# Reworking a minibinder against a YCII-related protein

The target was a YCII-related domain-containing protein from an unclassified Megasphaera, and the sequence used may be just one domain of it.

Target sequence: MFIVHEHINVAKIPVDQAEALYQKHADWFIRHFNQGHFVLGGPYVDIPDSGLFLANLPSREELDAVLSEDVYSKDDMASYEIHEFQVSMAATITPEV

Starting minibinder, 86 residues: GYELEKQAILDLIDFVLPLQEKVGATEGAKAQAQQLYDIVAALEGPTAEDIKKARRTLAFLNRRDQKYYKDFRDDPAINEFLRSVQ

In silico complex, binder last:
């Protein structure tokens, strides 16, 4: 299992493409969530333009391939901090509305 | 043409920039507002399509940036801005 901390370098996103790139980024996350590759994610409440997600993928190489599909992985629009961890305990949670 | 509409967009962005500073918008958010200003200011003979694209982009930025205004809803200038763009 991997934890991915993502920071979006908003100044690097071309403003005239910002809406289209955001939609492609959101669609990429939803697709991998629906495939079971991402199992939890959300924005930080105390750190702007940043969030985390948990990736259920068998290797760092496969995670890197999935991240390379994110439009924000290009042109330094996002940076990623990645740690692999062993799941010891997990609970079922429901996102708040 | 659409020079009055171009100037109206520039005036809106000029009104937004100091509000972003007051609410603590990120440097990236401020840079994008300035980026849009520069793109619109450089338009020579602006068309209706130019105006439509610029207004859509500004609306997207304002929706993305609403999180910065939530703790300032009692500020008269911020309330005036929010009413004028809704």
């Amino acid at each position: 299992m991997f934890i991915v901390h993502e920071h979006i370098n908003v100044a690097k996103i071309p403003v005239d493409q910002a809406e289209a790139l955001y939609q492609k980024h959101a669609d990429w996350f939803i697709r991998h969530f629906n495939q079971g590759h991402f199992v939890l994610g959300g924005p930080y409440v105390d750190i702007p333009d940043s969030g985390l997600f948990l990736a259920n993928l068998p290797s760092r190489e496969e995670l890197d391939a999935v991240l390379s599909e994110d439009v924000y992985s290009k042109d330094d629009m996002a940076s990623y901090e990645i740690h692999e961890f062993q799941v010891s305990m997990a609970a079922t949670i429901t996102p708040e509305v | 043409g659409y020079e009055l509409e171009k100037q109206a967009i520039l005036d809106l962005i000029d009104f937004v920039l100091p509000l972003q500073e007051k609410v603590g918008a990120t440097e990236g958010a401020k840079a994008q507002a300035q980026q849009l200003y520069d793109i619109v200011a450089a338009l020579e003979g602006p068309t209706a399509e130019d105006i439509k694209k610029a207004r859509r982009t500004l609306a997207f930025l304002n929706r993305r940036d609403q999180k910065y205004y939530k703790d300032f809803r009692d500020d008269p200038a911020i309330n005036e801005f929010l009413r004028s763009v809704q």

The site on the target combined helical residues (Val10, Ala11, Ala18, Glu19, Tyr22) with loop residues (Ile13 to Val15, Tyr44, Val45, Ile47 to Asp49). The binder faced it mainly through helices 2 and 3. Binder Gln32 hydrogen-bonded to the backbone of target Val10 and Ile13, and joined Gln35, Leu36, Thr57 and Leu61 around target Val15.

Every structure and outcome here was computed, and none was measured. Each trial made one replacement in the best design so far.

## 1. p.Ala33Ser

The p.Ala33Ser variant was compared with the starting design, and its predicted binding was about equivalent. Binder Ala33, in helix 2, had no steady contact with the target, and serine made none either. The added hydroxyl apparently had little to offer or disturb, so alanine stayed.

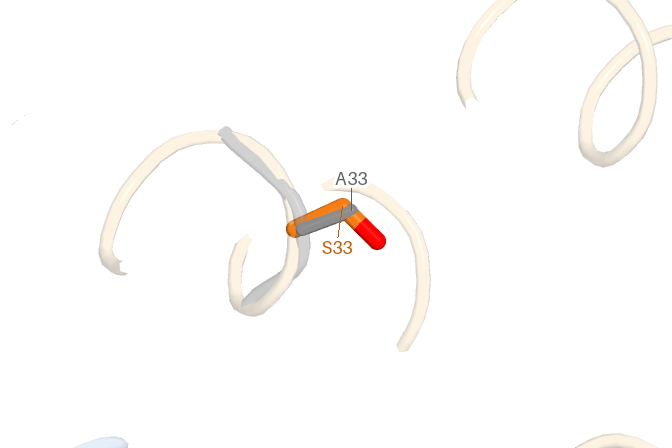
p.Ala33Ser, with no target residue near enough to draw; close-ups show the old side chain in gray, the new in orange and target residues in blue. In every panel, a dashed line is a polar contact in that particular model; a bond that most other predictions lack is treated as absent in the text.

## 2. p.Gln35Trp

Introduced into helix 2, p.Gln35Trp was predicted to loosen binding greatly. Binder Gln35 had rested against target Val15 and hydrogen-bonded to its backbone. With tryptophan, the complex could not be modelled reliably. The rigid double ring was probably too bulky for a place occupied by a slim, flexible amide. Glutamine was kept.

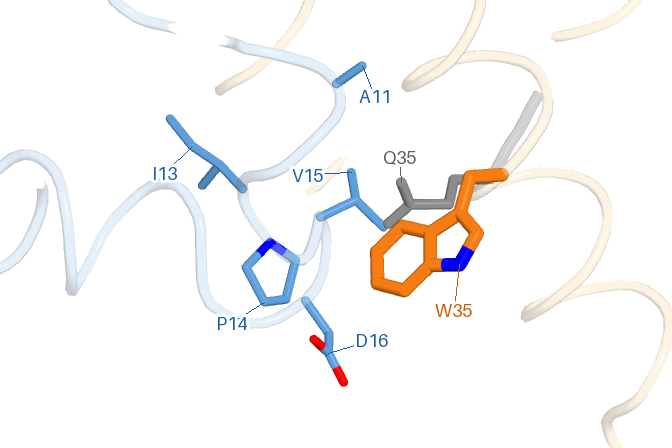
p.Gln35Trp, laid onto the earlier design's pose, beside target Ala11 and Ile13 to Asp16.

## 3. p.Phe60Leu

For p.Phe60Leu, predicted affinity fell far below that of the best design so far. From helix 3, binder Phe60 had lain across target Ala18, Glu19 and Tyr22, whereas the leucine variant found no dependable binding arrangement. Leucine is hydrophobic too, but it likely lacked the broad, flat face needed to cover this patch. It was discarded.

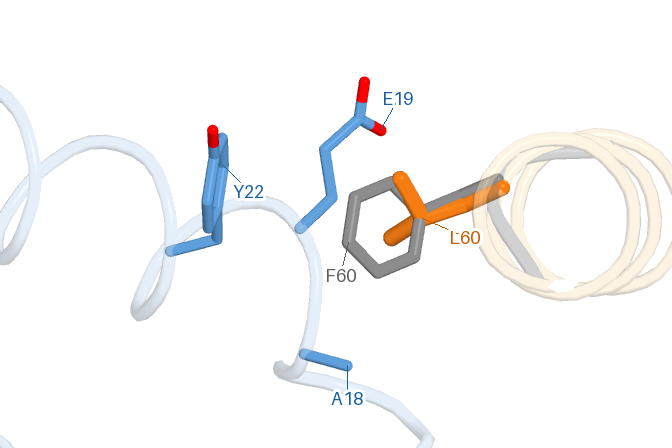
p.Phe60Leu, laid onto the earlier design's pose, with target Ala18, Glu19 and Tyr22.

## 4. p.Leu36Gln

The p.Leu36Gln variant was predicted to bind worse and was dropped. Binder Leu36, in helix 2, had pressed against target Val15, but with glutamine the binder's placement became uncertain. A valine side chain offers an amide no hydrogen-bonding partner, so the replacement plausibly spoiled a close hydrophobic fit.

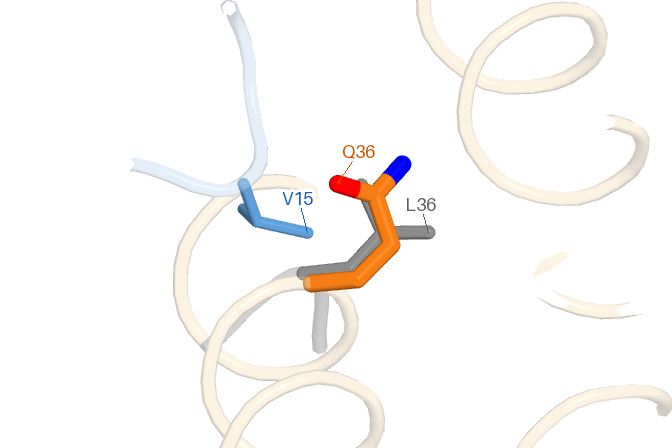
p.Leu36Gln next to target Val15.

## 5. p.Gly28Tyr

Built into helix 2, p.Gly28Tyr sharply weakened predicted binding. Binder Gly28 had only grazed target Val10 and Ala11, and the tyrosine variant gave no trustworthy model of the complex. A light contact need not mean spare room: glycine, having no side chain, may have been what let the helix approach so closely. It remained in place.

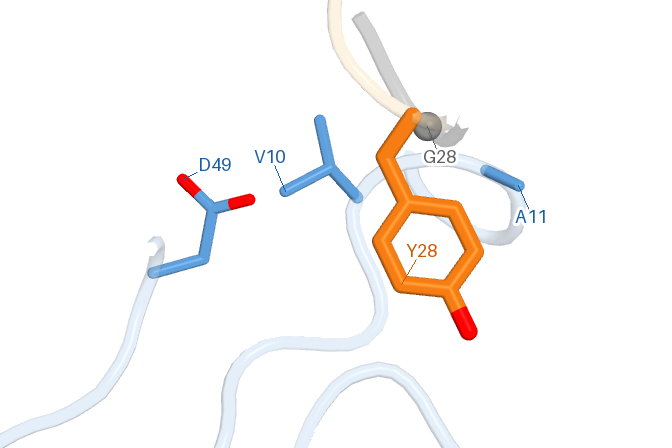
p.Gly28Tyr near target Val10, Ala11 and Asp49.

## 6. p.Ile39Met

With p.Ile39Met, expected affinity was retained at about the same level. Binder Ile39, in helix 2, had just brushed target Val15, while the longer, more flexible methionine reached target Asp16. Setting a nonpolar chain against a charged residue presumably earned little, and the replacement was not adopted.

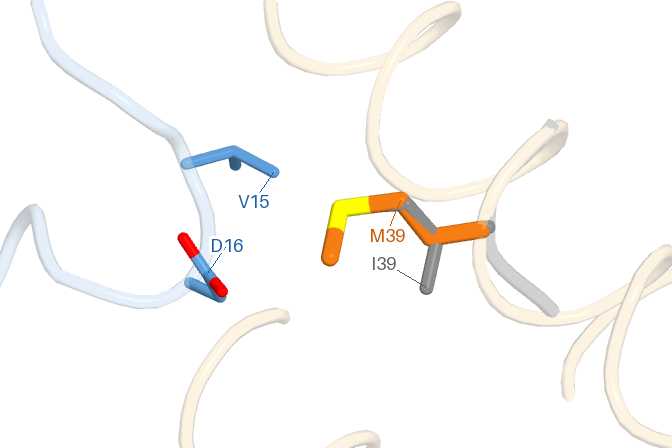
p.Ile39Met beside target Val15 and Asp16.

## 7. p.Thr26Val

The p.Thr26Val variant was judged a weaker binder in the prediction. Binder Thr26, in a loop, had leaned on target Pro48 and hydrogen-bonded to Asp49. Valine, similar in shape but without the hydroxyl, kept only the proline contact.

Elsewhere, binder Tyr68 gained contact with Pro48 and a hydrogen bond to Asp49, while binder Leu36 lost its contact with Val15. The missing hydroxyl or this wider shift could have accounted for the decline. Threonine stayed.

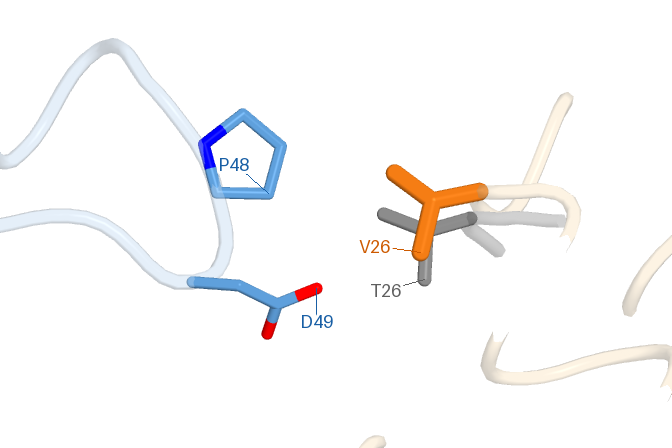
p.Thr26Val with target Pro48 and Asp49.

## 8. p.Phe60His

Placed in helix 3, p.Phe60His was predicted to loosen binding severely. Phenylalanine's packing on target Ala18, Glu19 and Tyr22 gave way to a complex with no reliable orientation. Histidine has a flat ring, but a smaller and more polar one. Read alongside leucine, this suggested that the patch needed both a broad ring and hydrophobicity, and Phe60 was retained.

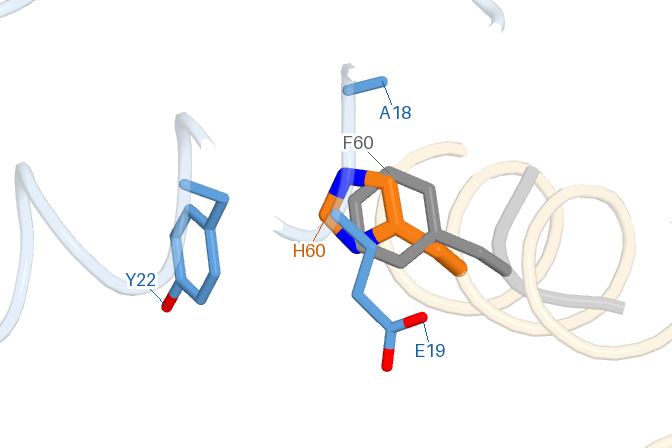
p.Phe60His facing target Ala18, Glu19 and Tyr22.

## 9. p.Gly28Phe

For p.Gly28Phe, computed affinity was greatly diminished. Where binder Gly28 had skimmed target Val10 and Ala11, phenylalanine left the docking unresolved. Since it differs from tyrosine only in lacking the hydroxyl, their shared bulk was the likely obstacle. Glycine again stayed.

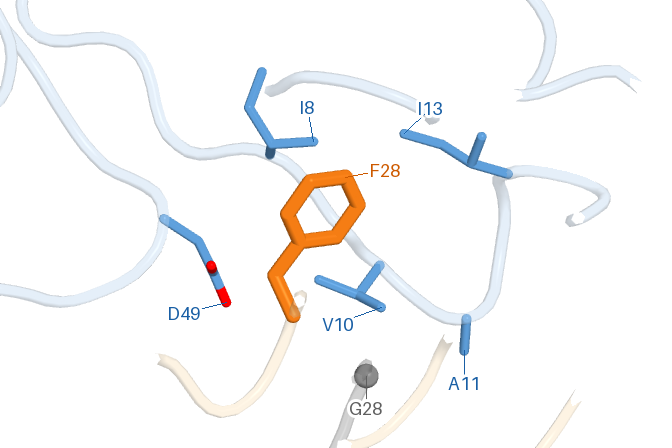
p.Gly28Phe among target Ile8, Val10, Ala11, Ile13 and Asp49.

## 10. p.Leu61Ala

The p.Leu61Ala variant had poorer predicted binding and was set aside. Binder Leu61 had reached from helix 3 to target Val15, whereas alanine held no steady contact. Trimming the side chain to a methyl group probably left a gap in the hydrophobic enclosure around that valine.

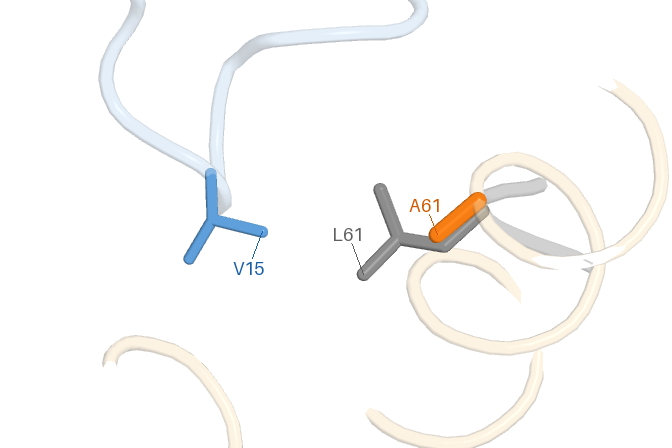
p.Leu61Ala opposite target Val15.

## 11. p.Arg56Tyr

Engineered into helix 3, p.Arg56Tyr loosened binding in the model. Binder Arg56 had formed a salt bridge with target Glu19. Tyrosine still hydrogen-bonded to that glutamate and packed against it, but carried no positive charge. The neutral contact appeared to be a poor substitute for an ion pair, so arginine was kept.

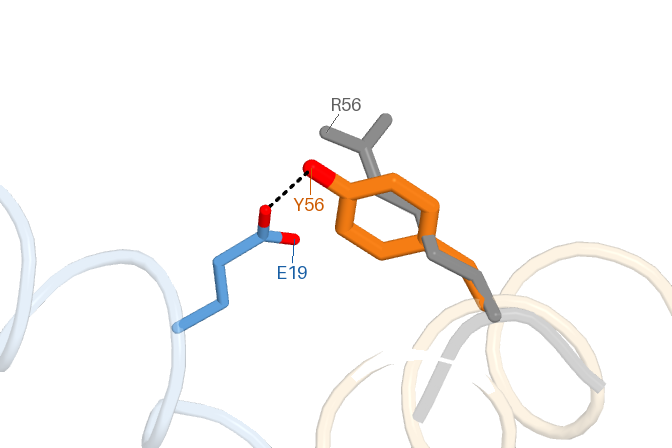
p.Arg56Tyr with target Glu19.

## 12. p.Ala31Met

With p.Ala31Met, predicted affinity was essentially unchanged. At this helix 2 position, alanine and methionine both touched target Ala11. Binder Tyr68 gained contact with target Pro48, but target Val15 lost its backbone hydrogen bond from binder Gln35 and its packing with Leu36. These shifts may have offset one another, and methionine was not carried forward.

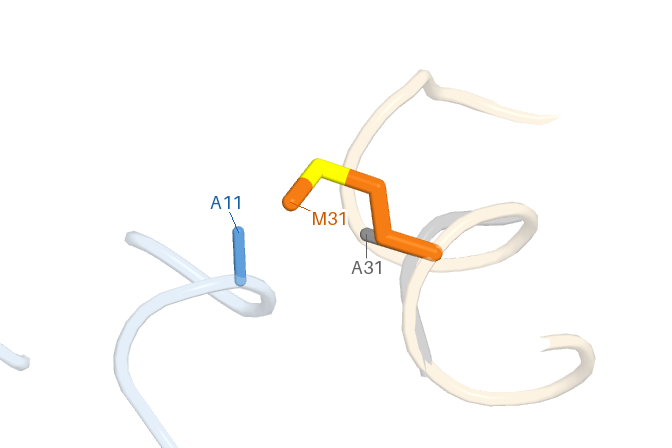
p.Ala31Met against target Ala11.

## 13. p.Arg63Met

The p.Arg63Met variant was expected to bind less well and was rejected. Binder Arg63, in helix 3, had also formed a salt bridge with target Glu19, while uncharged methionine made no lasting contact. Binder Gln35's hydrogen bond to the Val15 backbone disappeared too. As at position 56, the result suggested that positive charge suited the surroundings of Glu19.

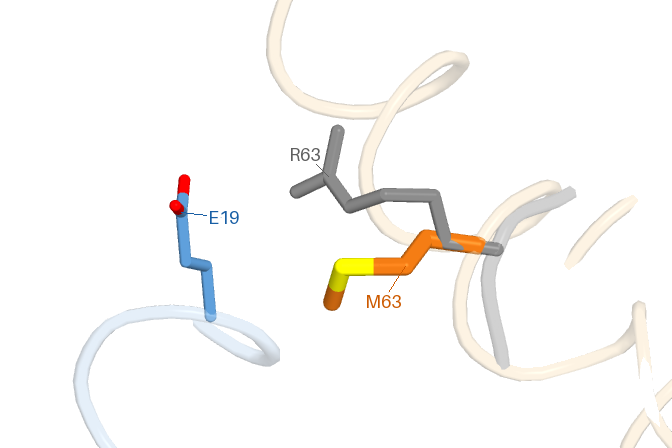
p.Arg63Met near target Glu19.

## 14. p.Phe60Ile

Put into helix 3, p.Phe60Ile cut predicted binding drastically. No credible complex emerged to replace the one in which binder Phe60 covered target Ala18, Glu19 and Tyr22. Isoleucine is compact and branches next to the backbone, so it probably could not span the patch. Like leucine and histidine, it lacked a broad nonpolar ring and was discarded.

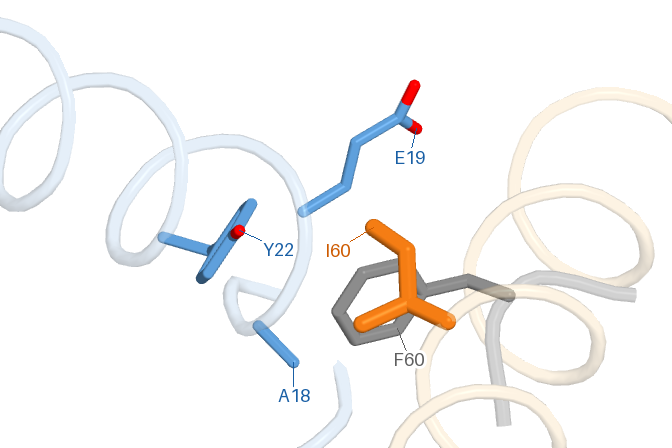
p.Phe60Ile beside target Ala18, Glu19 and Tyr22.

## 15. p.Ala31Ile

For p.Ala31Ile, predicted affinity improved, and this variant became the best design so far. Binder Ile31 packed on target Ala11 as alanine had, although binder Gln35 lost its hydrogen bond to the Val15 backbone.

Size alone was an unlikely explanation, because methionine had brought no gain. Isoleucine's stiffer, branched shape may have fitted better against the small target residue, though the contacts did not establish this.

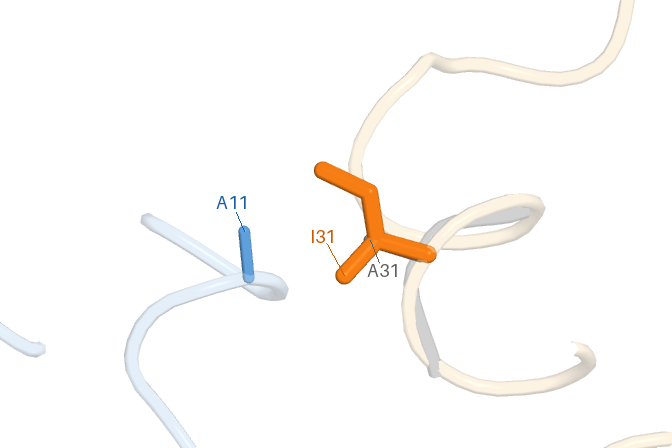
p.Ala31Ile against target Ala11.

## 16. p.Leu82Val

The p.Leu82Val variant was compared with the design now carrying Ile31, and its predicted binding was worse. Neither residue at this helix 5 position held contact with the target, and a salt bridge gained between binder Lys67 and target Asp49 did not explain the decline. Valine is smaller and less suited to helices, so it may have unsettled the binder's own fold. Leucine stayed.

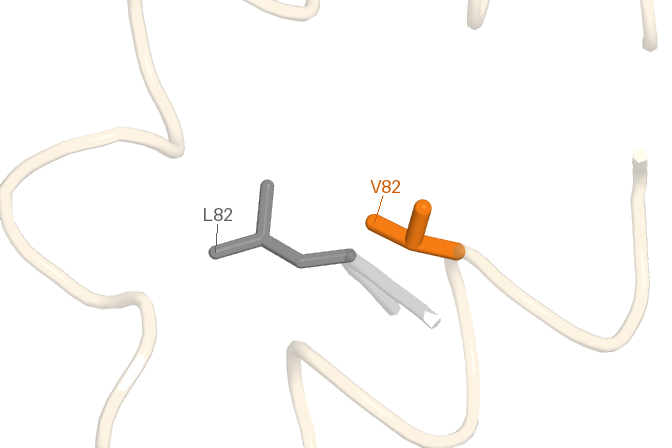
p.Leu82Val, with no target residue close enough to draw.

## 17. p.Gln86Asn

Made at the binder's last residue, p.Gln86Asn weakened computed binding and was not kept. The replacement shortened an amide side chain by one carbon in the terminal loop. Neither version touched the target steadily, so the contacts left this result unexplained.

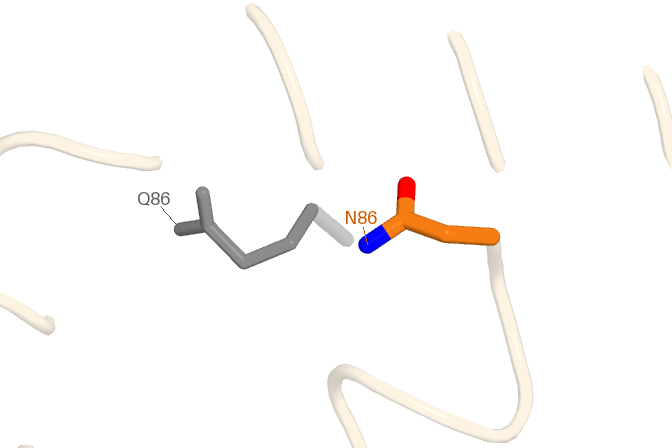
p.Gln86Asn, with the old binder laid onto the new pose and no target residue within drawing range.

## 18. p.Asp75Asn

With p.Asp75Asn, expected affinity rose, and the variant, still carrying Ile31, became the best design so far. This binder loop position had no steady target contact before or after. Elsewhere, binder Gln35 regained its hydrogen bond to the Val15 backbone, binder Tyr68 formed one to the Asp49 backbone, and Ile31 lost contact with target Ala11.

The effect was therefore probably indirect. Removing a negative charge may have eased the approach to an acidic site, or altered how the binder settled onto it.

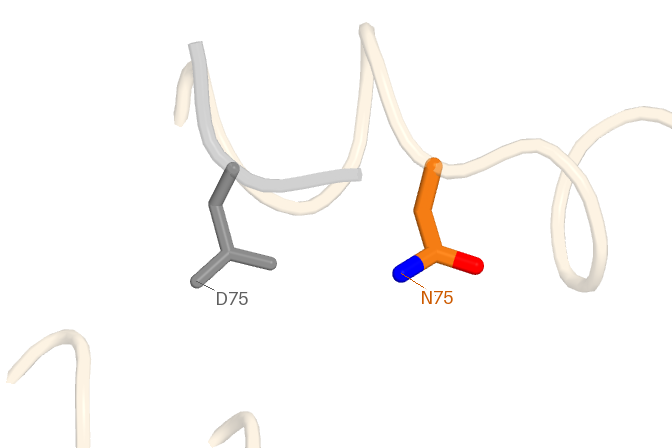
p.Asp75Asn, with the old binder laid onto the new pose and no target residue near enough to show.

## 19. p.Leu36Ile

The p.Leu36Ile variant was predicted to bind worse than the design with Ile31 and Asn75, and it was dropped. Both isomers packed on target Val15 from helix 2, so no lost contact explained the difference. Together with the glutamine result, this implied that the position needed leucine's particular shape as well as its hydrophobicity.

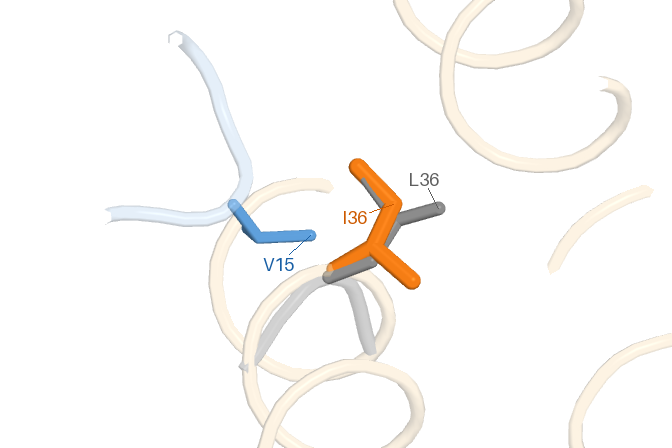
p.Leu36Ile next to target Val15.

## The resulting design

The best design overall carried p.Ala31Ile and p.Asp75Asn. It was predicted to bind far better than the starting design, and its interface was modelled with confidence.

Final sequence: GYELEKQAILDLIDFVLPLQEKVGATEGAKIQAQQLYDIVAALEGPTAEDIKKARRTLAFLNRRDQKYYKDFRDNPAINEFLRSVQ

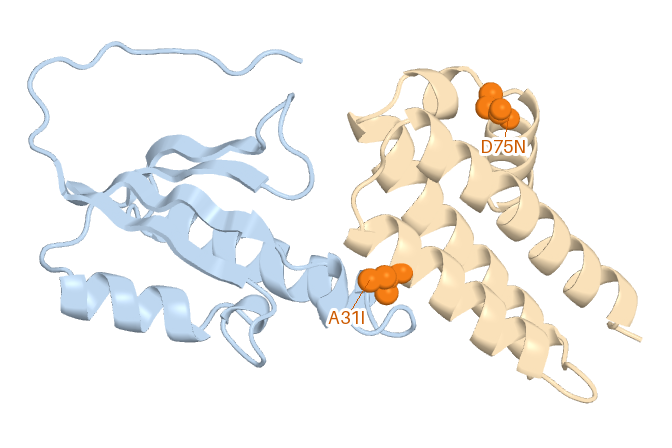
The whole final complex, with the target in pale blue, the binder in pale orange and the side chains that differ from the start as orange spheres.

## What this target wants from a binder

The predictions favored a snug enclosure of target Val15, with leucines at binder positions 36 and 61 and a slim glutamine at 35 that could bond to its backbone. Binder Gln32 and Thr57 completed the enclosure but were never varied. Binder position 60 called for phenylalanine's broad hydrophobic ring over target Ala18, Glu19 and Tyr22.

Near target Glu19, the predictions favored arginine at binder positions 56 and 63, although only Arg56 kept a steady salt bridge in the final model. At the target's Pro48 and Asp49 loop, binder Thr26 was preferred to valine, and Tyr68 added packing and a backbone hydrogen bond. Isoleucine at 31 and asparagine at 75 each improved predicted binding, yet neither held a steady target contact in the end.

The models argued against bulky rings at binder positions 28 and 35, smaller side chains at 60 and 61, glutamine or isoleucine at 36, and loss of positive charge beside Glu19. Even conservative replacements away from the interface, at 82 and 86, lowered predicted affinity.